Substitutions in an antibody Fv modelled against a response regulator receiver domain

The starting design is an antibody Fv of 239 residues, made of a VH and a VL chain, and it has no well-defined position on its target. That target is a response regulator receiver domain-containing protein from Hyphomicrobiales, and the sequence used may be just one domain of it. All structures and binding outcomes here are computational predictions, not measurements.

Target sequence: MRLLVCEDDFLILMNTAEMLRELGHEVEEAADGRSALAALADDAFDVLLTDVGLPDMNGVELAHRVRATTPDLPIIFASGLGDVEGFGDDASVAFVQKPYTMPALEMALAAVTRR

Starting design: VH: QVQLPESGPRLVKPSETLSLTCSVSGESITTIGYWWTWIRQHPGKGLEWIGNIVYSGYTEYSPSLKTRLTISIDTSKNQFYLRLNSATAADTAVYYCARMDPLPGPNSLSDDDAEVWGQGTTVTVSS VL: DIVMTQSPLSLPVTPGEPASISCRSSQSLENSKGDNYLDWYLQKPGQSPQLLIYLASNRFSGVPDRFSGSGSGTYFTLKISRVEAEDVGVYYCMQDFVTPPTFGQGTKVEIK

This is the structural model for those sequences.
């Protein structure tokens, strides 16, 4: 799959992208919400993985903006909470807690693309 | 051709609700990719963003207006609405509705009418 | 909120001469890929605002090439290479980097 990963911490972003590439995915990296939106305007993706705490916007705000233009895009939130405002009942949304493991990322990807 | 006429009462009494309608013609308000926006312009001052709504009902509001503000959409009428409670003289302005592209890339705004504004309607809040 | 400060606030011009308007933001408008979320608008007398420049330097459809935008981070400039009589009105910069979007105070350009 082609994945968009939005994370402002450079080391976390790099490590997450490496884990996902090791799982066989293509990964585009974005370090803020506006960069993620720019990538979505230029290319198609299968899943968005986003941190909730971004420097320019909240990851929930990013997700709402994404759904306005790409309503079917699966989203994985990197959060310690199991529920995020406006997305609690969405089968194409999953949550992962930092620090991630490859099995947790794989389970989250399966959950949003199979359901 | 897309057009966005604003309508509603031109005079509002203090403490009453300011209510405006933006009627979208030339296209469906459910078109994916646009933000339906309210902006106002105060006498002798500049422009102020009020808020947006997406066809799905998701809204973003100016923090300074949020407690008094409701933006809503009726897809069956191809309209979206501004409701501002407890009007004061500070709410006297020209009110615009607009269709905006939230994902402006190098190619998205150069070749089409991705941003369209209504003509504006003046609302006066006075006793 | 990001504060947008324009200079000058009033700009009397002679047709055929260049004009320059600056805009400063209270924080950077640049994303991690180098895009700057600053737009320029012109409001001609009796009209709605119209988009001139988006993403700091891109001309909107139908905008004459005498208009150019430049700048990055916190400082931006709109230039008109040769002012024409139809260019009078109020020019606004606006940031769309952080919600809420915010406008500068406006620069009134008028023929002297």
């Amino acid at each position: 799959m082609r994945l968009l990963v939005c994370e402002d911490d450079f080391l976390i972003l790099m490590n997450t992208a490496e884990m996902l590439r090791e799982l066989g995915h293509e990964v585009e990296e974005a370090a803020d919400g506006r960069s993620a939106l720019a990538a979505l305007a230029d290319d198609a993706f299968d899943v968005l993985l986003t941190d909730v705490g971004l420097p320019d916007m909240n990851g929930v705000e990013l997700a709402h903006r994404v759904r306005a233009t790409t309503p079917d895009l699966p989203i994985i939130f990197a959060s310690g909470l199991g529920d995020v405002e406006g997305f609690g009942d969405d089968a194409s949304v999953a949550f992962v807690q930092k620090p991630y493991t490859m099995p947790a990322l794989e389970m989250a990807l399966a959950a949003v693309t199979r359901r | 051709q897309v057009q966005l006429p604003e309508s509603g009462p031109r005079l509002v009494k203090p403490s009453e609700t300011l209510s405006l309608t933006c009627s979208v013609s030339g296209e469906s308000i459910t078109t994916i990719g646009y933000w339906w926006t309210w902006i106002r312009q105060h006498p002798g001052k500049g422009l102020e963003w009020i808020g947006n709504i997406v066809y799905s009902g998701y809204t973003e509001y100016s923090p300074s207006l949020k407690t008094r503000l409701t933006i809503s959409i009726d897809t069956s009428k191809n309209q979206f609405y501004l409701r501002l409670n407890s009007a004061t003289a500070a709410d006297t302005a020209v009110y615009y509705c607009a269709r905006m592209d939230p994902l402006p890339g190098p190619n998205s705004l150069s070749d089409d009418d991705a941003e369209v504004w209504g003509q504006g309607t003046t609302v006066t809040v006075s006793s | 909120d990001i504060v947008m400060t324009q200079s000058p606030l009033s700009l009397p011009v002679t047709p055929g001469e260049p004009a320059s308007i600056s805009c400063r933001s209270s924080q950077s408008l640049e994303n991690s890929k180098g895009d700057n979320y600053l737009d320029w608008y012109l409001q001609k007398p009796g009209q709605s605002p119209q988009l001139l420049i988006y993403l700091a330097s891109n001309r909107f459809s139908g905008v004459p090439d005498r208009f150019s935008g430049s700048g990055s981070g916190t400082y931006f400039t709109l230039k008109i290479s040769r002012v024409e009589a139809e260019d009078v009105g109020v020019y606004y910069c606006m940031q769309d980097f952080v919600t809420p979007p915010t406008f500068g105070q406006g620069t009134k350009v008028e023929i002297k």

Residues are numbered sequentially along each chain, without a standard antibody scheme. Binder residues are marked VH or VL. Each step is made on the best design so far and compared with it.

Step 1. VL S32A ranks lower than the starting design. The substitution removes a hydroxyl from CDR-L1, leaving a small side chain that cannot hydrogen bond. Neither design is placed reliably on the target, so the result cannot be traced to a contact. VL Ser32 stays.

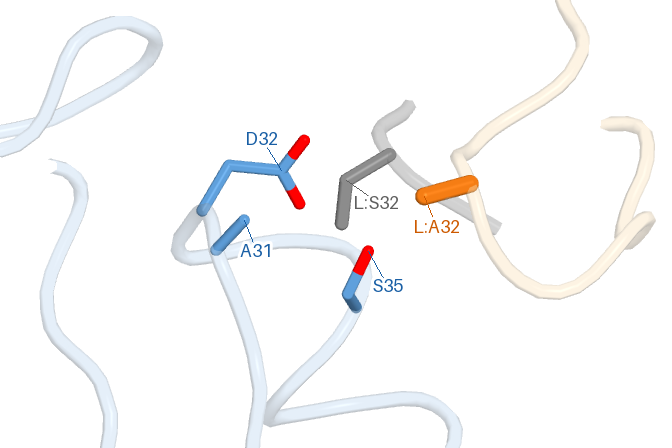
VL S32A near target Ala31, Asp32 and Ser35, with the old side chain in gray, the new one in orange and target residues in blue. The close-ups each come from a single predicted structure, whose polar contacts are dashed; the description keeps to bonds found in a majority of the models.

Step 2. VL N31D + S32D is predicted to bind worse. Adjacent neutral, polar residues in CDR-L1 both become acidic. The binding mode remains uncertain, and the effects of the two substitutions cannot be separated. Neither is kept.

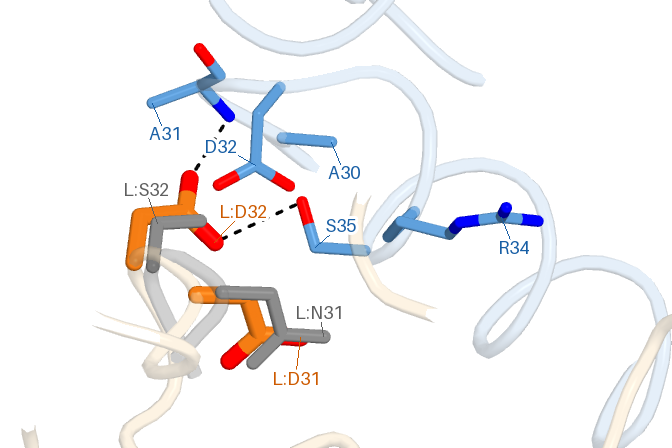
VL N31D + S32D, with target Ala30, Ala31, Asp32, Arg34 and Ser35.

Step 3. With VH L103F + VL Y37K + VL F97T, the design ranks lower. CDR-H3 gains an aromatic ring, while CDR-L1 and CDR-L3 each give one up, for a positive charge and a small polar group respectively. There is no dependable interface to explain the drop, and the starting design stands.

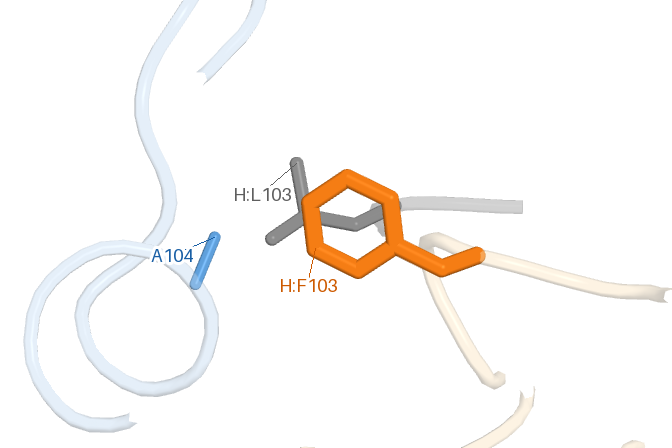
VH L103F and target Ala104, with the earlier binder superimposed on the new pose.

Step 4. VH S56D + VH L103I + VL K33Y is predicted to destabilize the complex. It adds an acid to CDR-H2, moves a side-chain branch closer to the backbone in CDR-H3, and trades a positive charge for a ring in CDR-L1. The Fv still has no settled position, so the cause is unknown. All three are dropped.

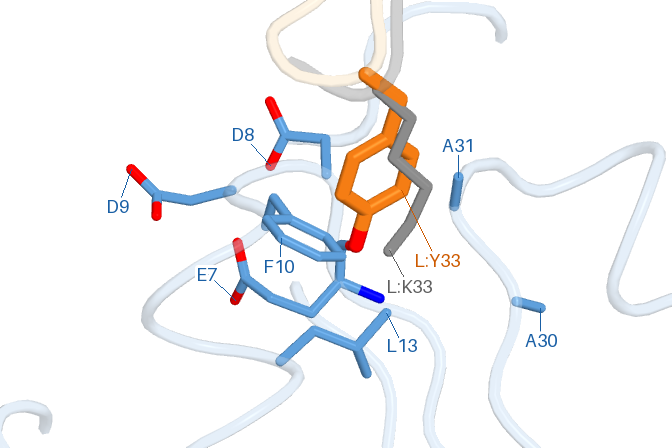
VL K33Y with target Glu7, Asp8, Asp9, Phe10 and Leu13, the earlier binder superimposed on the new pose.

Step 5. VH P102V + VL Y37K also ranks lower and is set aside. Valine lifts proline's backbone constraint in CDR-H3, and lysine again replaces the CDR-L1 tyrosine. VL Y37K has now appeared in two lower-ranked variants, but never alone or in a trustworthy pose, so it cannot be singled out.

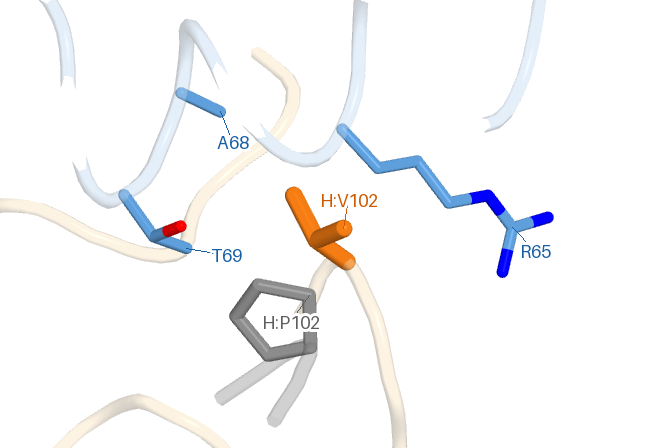
VH P102V beside target Arg65, Ala68 and Thr69.

Step 6. For VL D35G + V98A, predicted binding is worse. Both substitutions trim side chains, removing an acid from CDR-L1 and some hydrophobic bulk from CDR-L3. The placement is too uncertain to show why this matters, and both original residues remain.

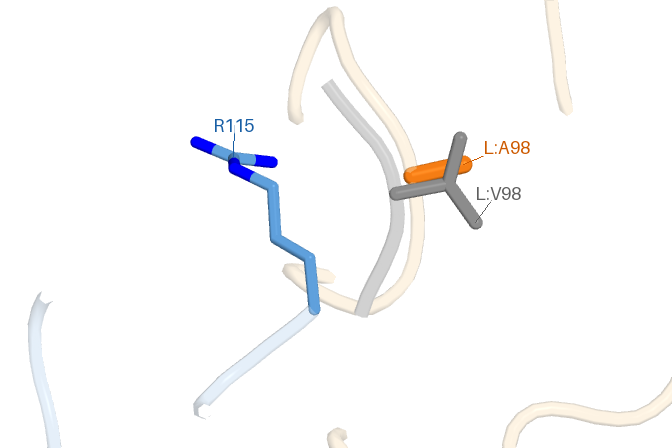
VL V98A and target Arg115, with the earlier binder overlaid on the new pose.

Step 7. VH S56D + VL F97D is predicted to destabilize the complex. CDR-H2 and CDR-L3 each gain a negative charge, the latter at the expense of a hydrophobic ring. No reliable contacts are available to account for the result, and the pair is discarded.

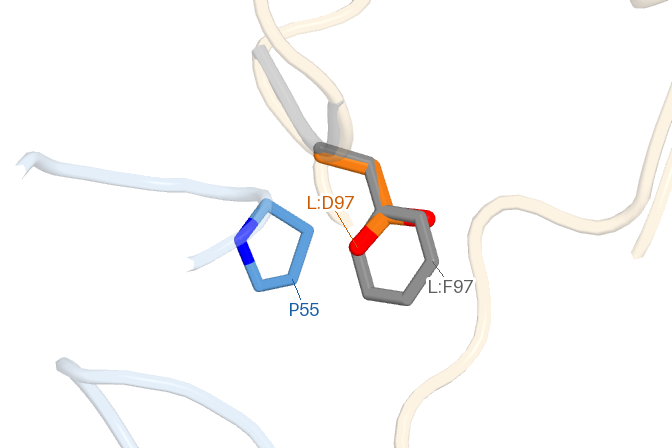
VL F97D and target Pro55, with the earlier binder overlaid on the new pose.

Step 8. VH Y58F + VL F97H ranks lower. Both positions stay aromatic, with the CDR-H2 ring losing its hydroxyl and the CDR-L3 ring becoming smaller and more polar. The pose is again unresolved, and the starting design remains the best design so far.

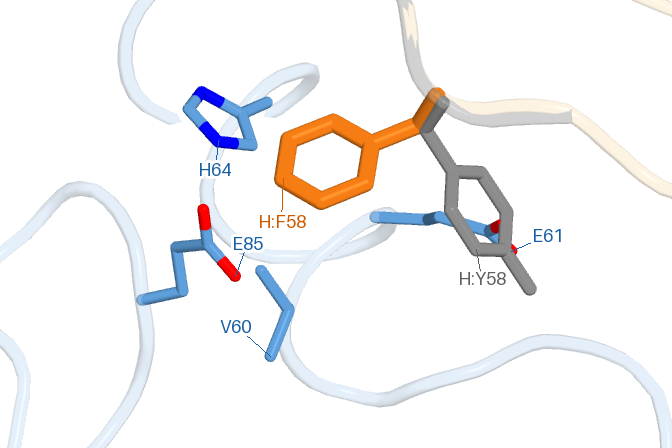
VH Y58F with target Val60, Glu61, His64 and Glu85, the earlier binder overlaid on the new pose.

Step 9. VL K33R is predicted to bind better, and the Fv now takes a defined position. In CDR-L1, VL Arg33 lies against Ser35 and Ala38 on a target helix, hydrogen bonds to Ser35 through its own backbone, and forms a salt bridge with target Asp42. Lysine carries the same charge, so charge alone is an unlikely explanation. Arginine's longer reach and flat guanidinium group may let it rest along the helix while pairing with the acid. VL K33R is carried forward.

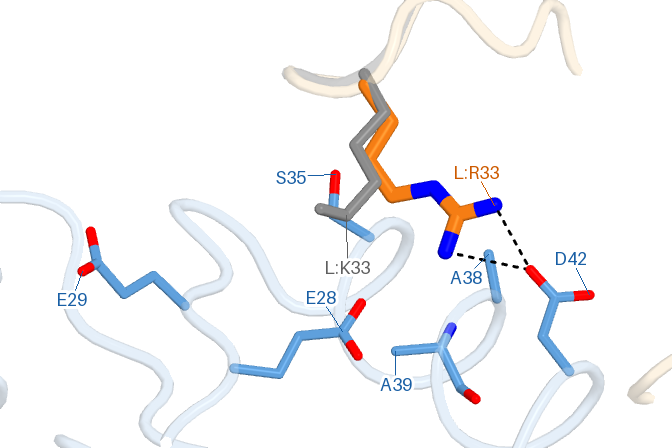
VL K33R with target Ser35, Ala38, Ala39 and Asp42.

Step 10. VH P102I + VL N31D ranks far higher. In CDR-H3, VH Pro102 only grazes target Thr69, whereas VH Ile102 packs against Arg65, Ala68 and Thr69 on a second target helix. Its neighbour VH Leu103 also gains contact with target Ala41. In CDR-L1, VL Asn31 touches and hydrogen bonds to target Ser35. VL Asp31 loses that bond, sits against target Arg34 and Ser35, and comes close to the like charge of target Asp32. The backbone hydrogen bonds from VL Ser32 and VL Arg33 to target Ser35 disappear, and VL Arg33 bonds to the backbone of target Ala38. The fuller hydrophobic packing is a plausible source of the gain, and target Arg34 may offset the repulsion between the acids, but neither substitution is tested alone. Both are kept.

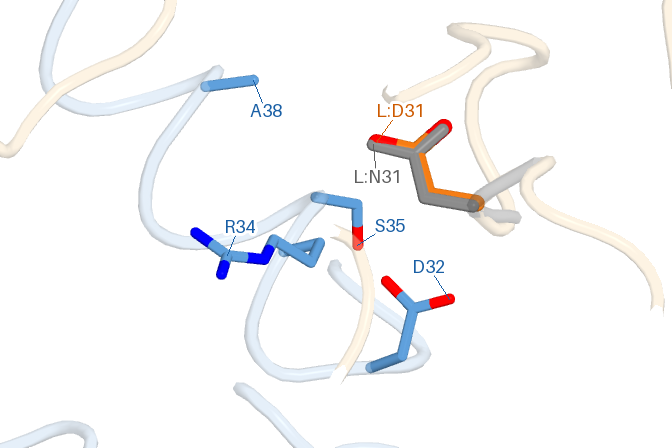
VL N31D among target Asp32, Arg34, Ser35 and Ala38.

Step 11. VH Y58L is predicted to bind far worse. In CDR-H2, both VH Tyr58 and its replacement touch target His64. The contacts that disappear are on the other chain, where VL Phe97 and VL Val98 come away from target Asp56. A broad tyrosine ring may sit against histidine in a way that leucine cannot, helping to hold the whole Fv at a suitable angle. VH Tyr58 is retained.

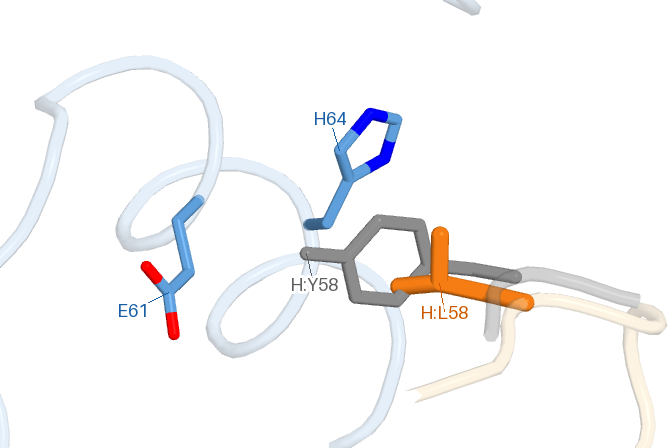
VH Y58L next to target Glu61 and His64.

Step 12. With VH W35R + VL F97I, the design ranks far lower. VH Trp35 in CDR-H1 packs against target Arg65, a natural pairing of an aromatic face with a cation. VH Arg35 instead brings a positive charge close to it. In CDR-L3, VL Ile97 keeps the phenylalanine's packing and backbone hydrogen bond with target Arg34 but no longer touches target Asp56. Repulsion and lost packing may both contribute, and neither substitution is carried forward.

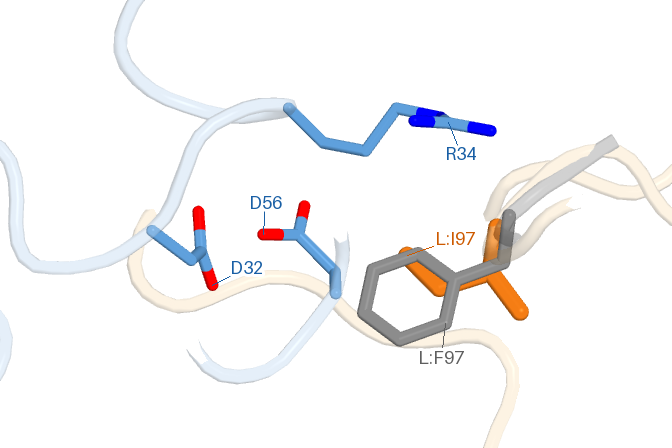
VL F97I with target Asp32, Arg34 and Asp56.

Step 13. VH Y58H + VL R33Y is predicted to destabilize the complex severely, and the defined pose is lost. The substitutions shrink the ring that meets target His64 and remove the arginine that lies along target Ser35 and Ala38. Tyrosine cannot reproduce its salt bridge with target Asp42. Steps 9 and 11 suggest that both positions are sensitive, so either change could be responsible. The step 10 design stays.

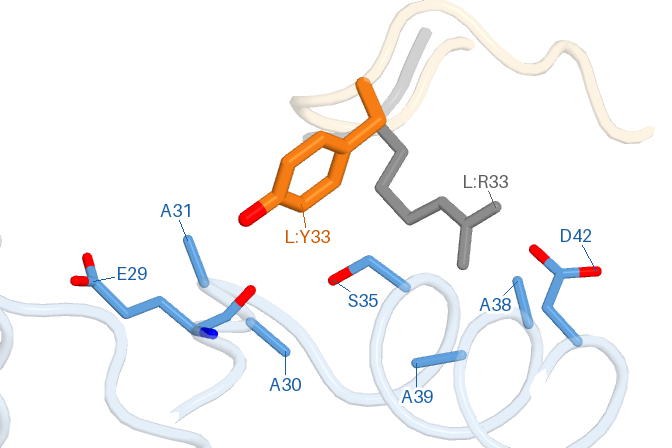
VL R33Y with target Ser35, Ala38, Ala39 and Asp42, the variant superimposed on the earlier design's pose.

Step 14. VH I32P + V54A + Y55F is predicted to stabilize the complex. In CDR-H1, VH Pro32 keeps the isoleucine's contacts with target Thr69 and Pro71. In CDR-H2, VH Ala54 only brushes target Ala68, which the valine packs against. VH Phe55, however, settles onto target Ala68 and Pro71, where the tyrosine makes only a glancing contact with Ala68. Elsewhere, VL Ser32 and VL Arg33 lose hydrogen bonds to the backbone of target Ala31 and Ala38, respectively. The smaller alanine may make room for a nonpolar ring on this nonpolar patch, and proline may stiffen its loop, though the individual contributions are unknown. All three join the best design so far.

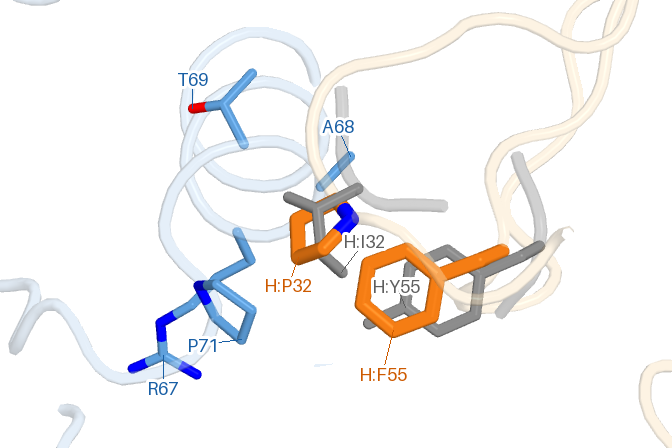
VH I32P + Y55F around target Arg67, Ala68, Thr69 and Pro71.

Step 15. Predicted binding is far worse for VH P32L + VL D96G. VH Leu32 still touches target Pro71 but loses the proline's contact with Thr69, and VH Phe55 comes off target Ala68 and Pro71. In CDR-L3, VL Gly96 preserves the backbone hydrogen bond to target Arg34 but cannot form the salt bridge that VL Asp96 makes with it. VL Arg33 regains its bond to the backbone of target Ala38. The lost ion pair and the disturbed hydrophobic patch are both plausible causes. Neither substitution is kept.

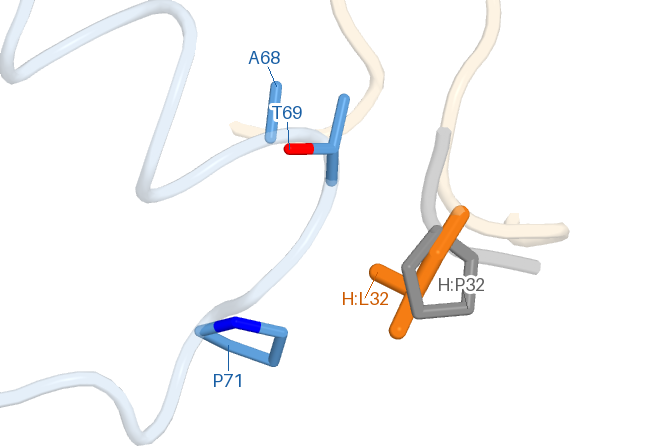
VH P32L with target Ala68, Thr69 and Pro71.

Step 16. VH G33I + VH P104L + VL D31R ranks far lower, and the Fv no longer has a reliable position. In the best design so far, VH Gly33 in CDR-H1 makes a backbone-to-backbone hydrogen bond with target Ala68, a close approach that a bulky side chain could obstruct. VH Pro104 in CDR-H3 rests on target Leu37 and Ala38. VL Asp31 hydrogen bonds to the backbone of target Ser35 and touches Arg34, which could repel an arginine even with target Asp32 nearby. Any of these changes could upset the fit, and all are dropped.

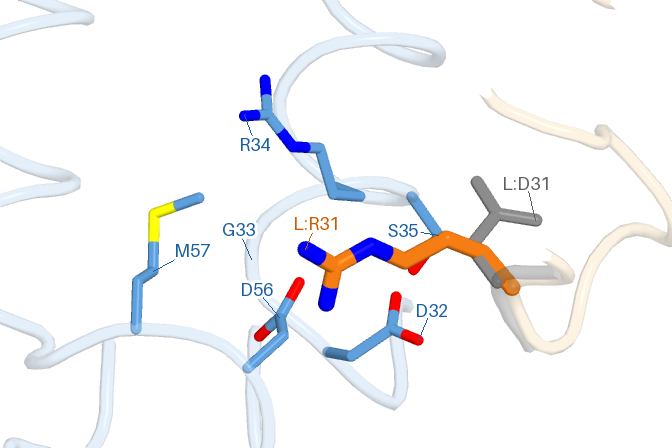
VL D31R with target Asp32, Arg34, Ser35 and Asp56, the variant superimposed on the earlier design's pose.

Step 17. VH I102L is predicted to bind worse. VH Leu102 keeps the isoleucine's contacts with target Arg65 and Ala68 but loses Thr69. VH Phe55 also loses target Pro71, while VL Arg33 again bonds to the backbone of target Ala38. The two side chains are isomers, so shape probably matters here, with isoleucine's branch near the backbone fitting the site more closely. VH Ile102 stays.

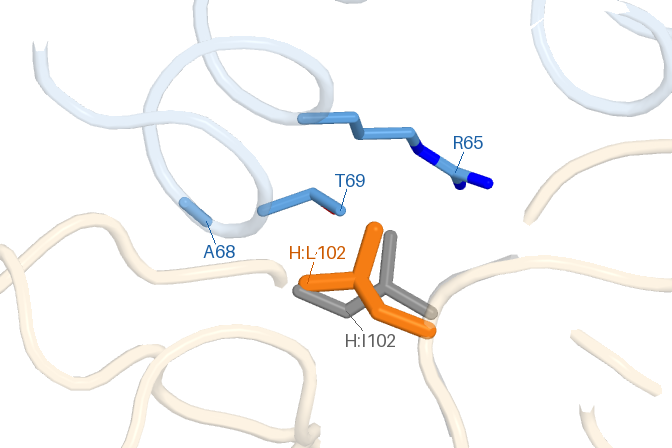
VH I102L against target Arg65, Ala68 and Thr69.

The best design overall comes from step 14 and carries VH I32P + V54A + Y55F + P102I and VL N31D + K33R. It ranks far higher than the start, and its interface is predicted with confidence.

Final design: VH: QVQLPESGPRLVKPSETLSLTCSVSGESITTPGYWWTWIRQHPGKGLEWIGNIAFSGYTEYSPSLKTRLTISIDTSKNQFYLRLNSATAADTAVYYCARMDILPGPNSLSDDDAEVWGQGTTVTVSS VL: DIVMTQSPLSLPVTPGEPASISCRSSQSLEDSRGDNYLDWYLQKPGQSPQLLIYLASNRFSGVPDRFSGSGSGTYFTLKISRVEAEDVGVYYCMQDFVTPPTFGQGTKVEIK

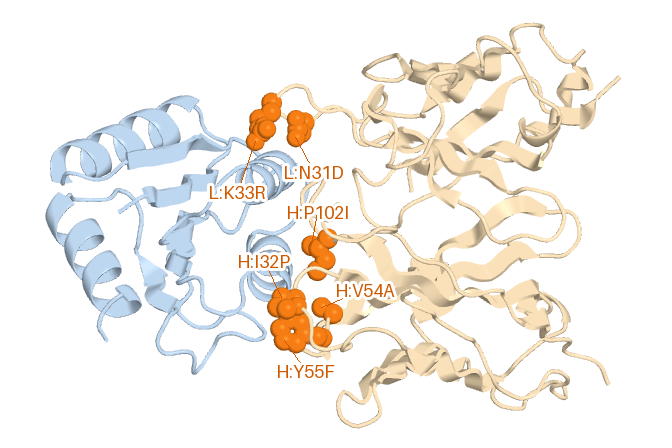
The whole final complex, with the target in pale blue, the binder in pale orange and side chains that differ from the start as orange spheres.

On this target, the predictions favor a binder that spans two helices and their neighbouring loops. Along the helix from target Arg34 to Asp42, they favor mainly polar and charged partners. VL Arg33 reaches target Asp42, and its advantage over lysine is seen in isolation. Target Arg34 is held by a salt bridge from VL Asp96 and by packing and hydrogen bonds from VL Tyr37 and VL Phe97. VL Asp31 and VL Ser32 hydrogen bond around target Ser35, although the separate value of that aspartate is unknown.

Elsewhere they favor closely fitted hydrophobic and aromatic side chains. VH Leu103 and VH Pro104 together cover target Leu37, Ala38, Leu40 and Ala41. VH Ile102 sits on target Arg65, Ala68 and Thr69, with VH Pro32 and VH Phe55 extending the patch to Pro71 and VH Gly33 bonding to the backbone of Ala68. VH Tyr58 meets target His64. Target Arg65 takes an aromatic face from VH Trp35, a salt bridge from VH Glu60 and a hydrogen bond from VL Thr99, though the last two are never varied.

The clearest substitutions to avoid, each tested alone, are leucine for VH Tyr58 and leucine for VH Ile102. With less certainty, because these changes come in combination, the predictions also disfavor positive charges beside target Arg34 or Arg65, bulk at VH Gly33, and removing the side chains that form salt bridges with target Arg34 and Asp42.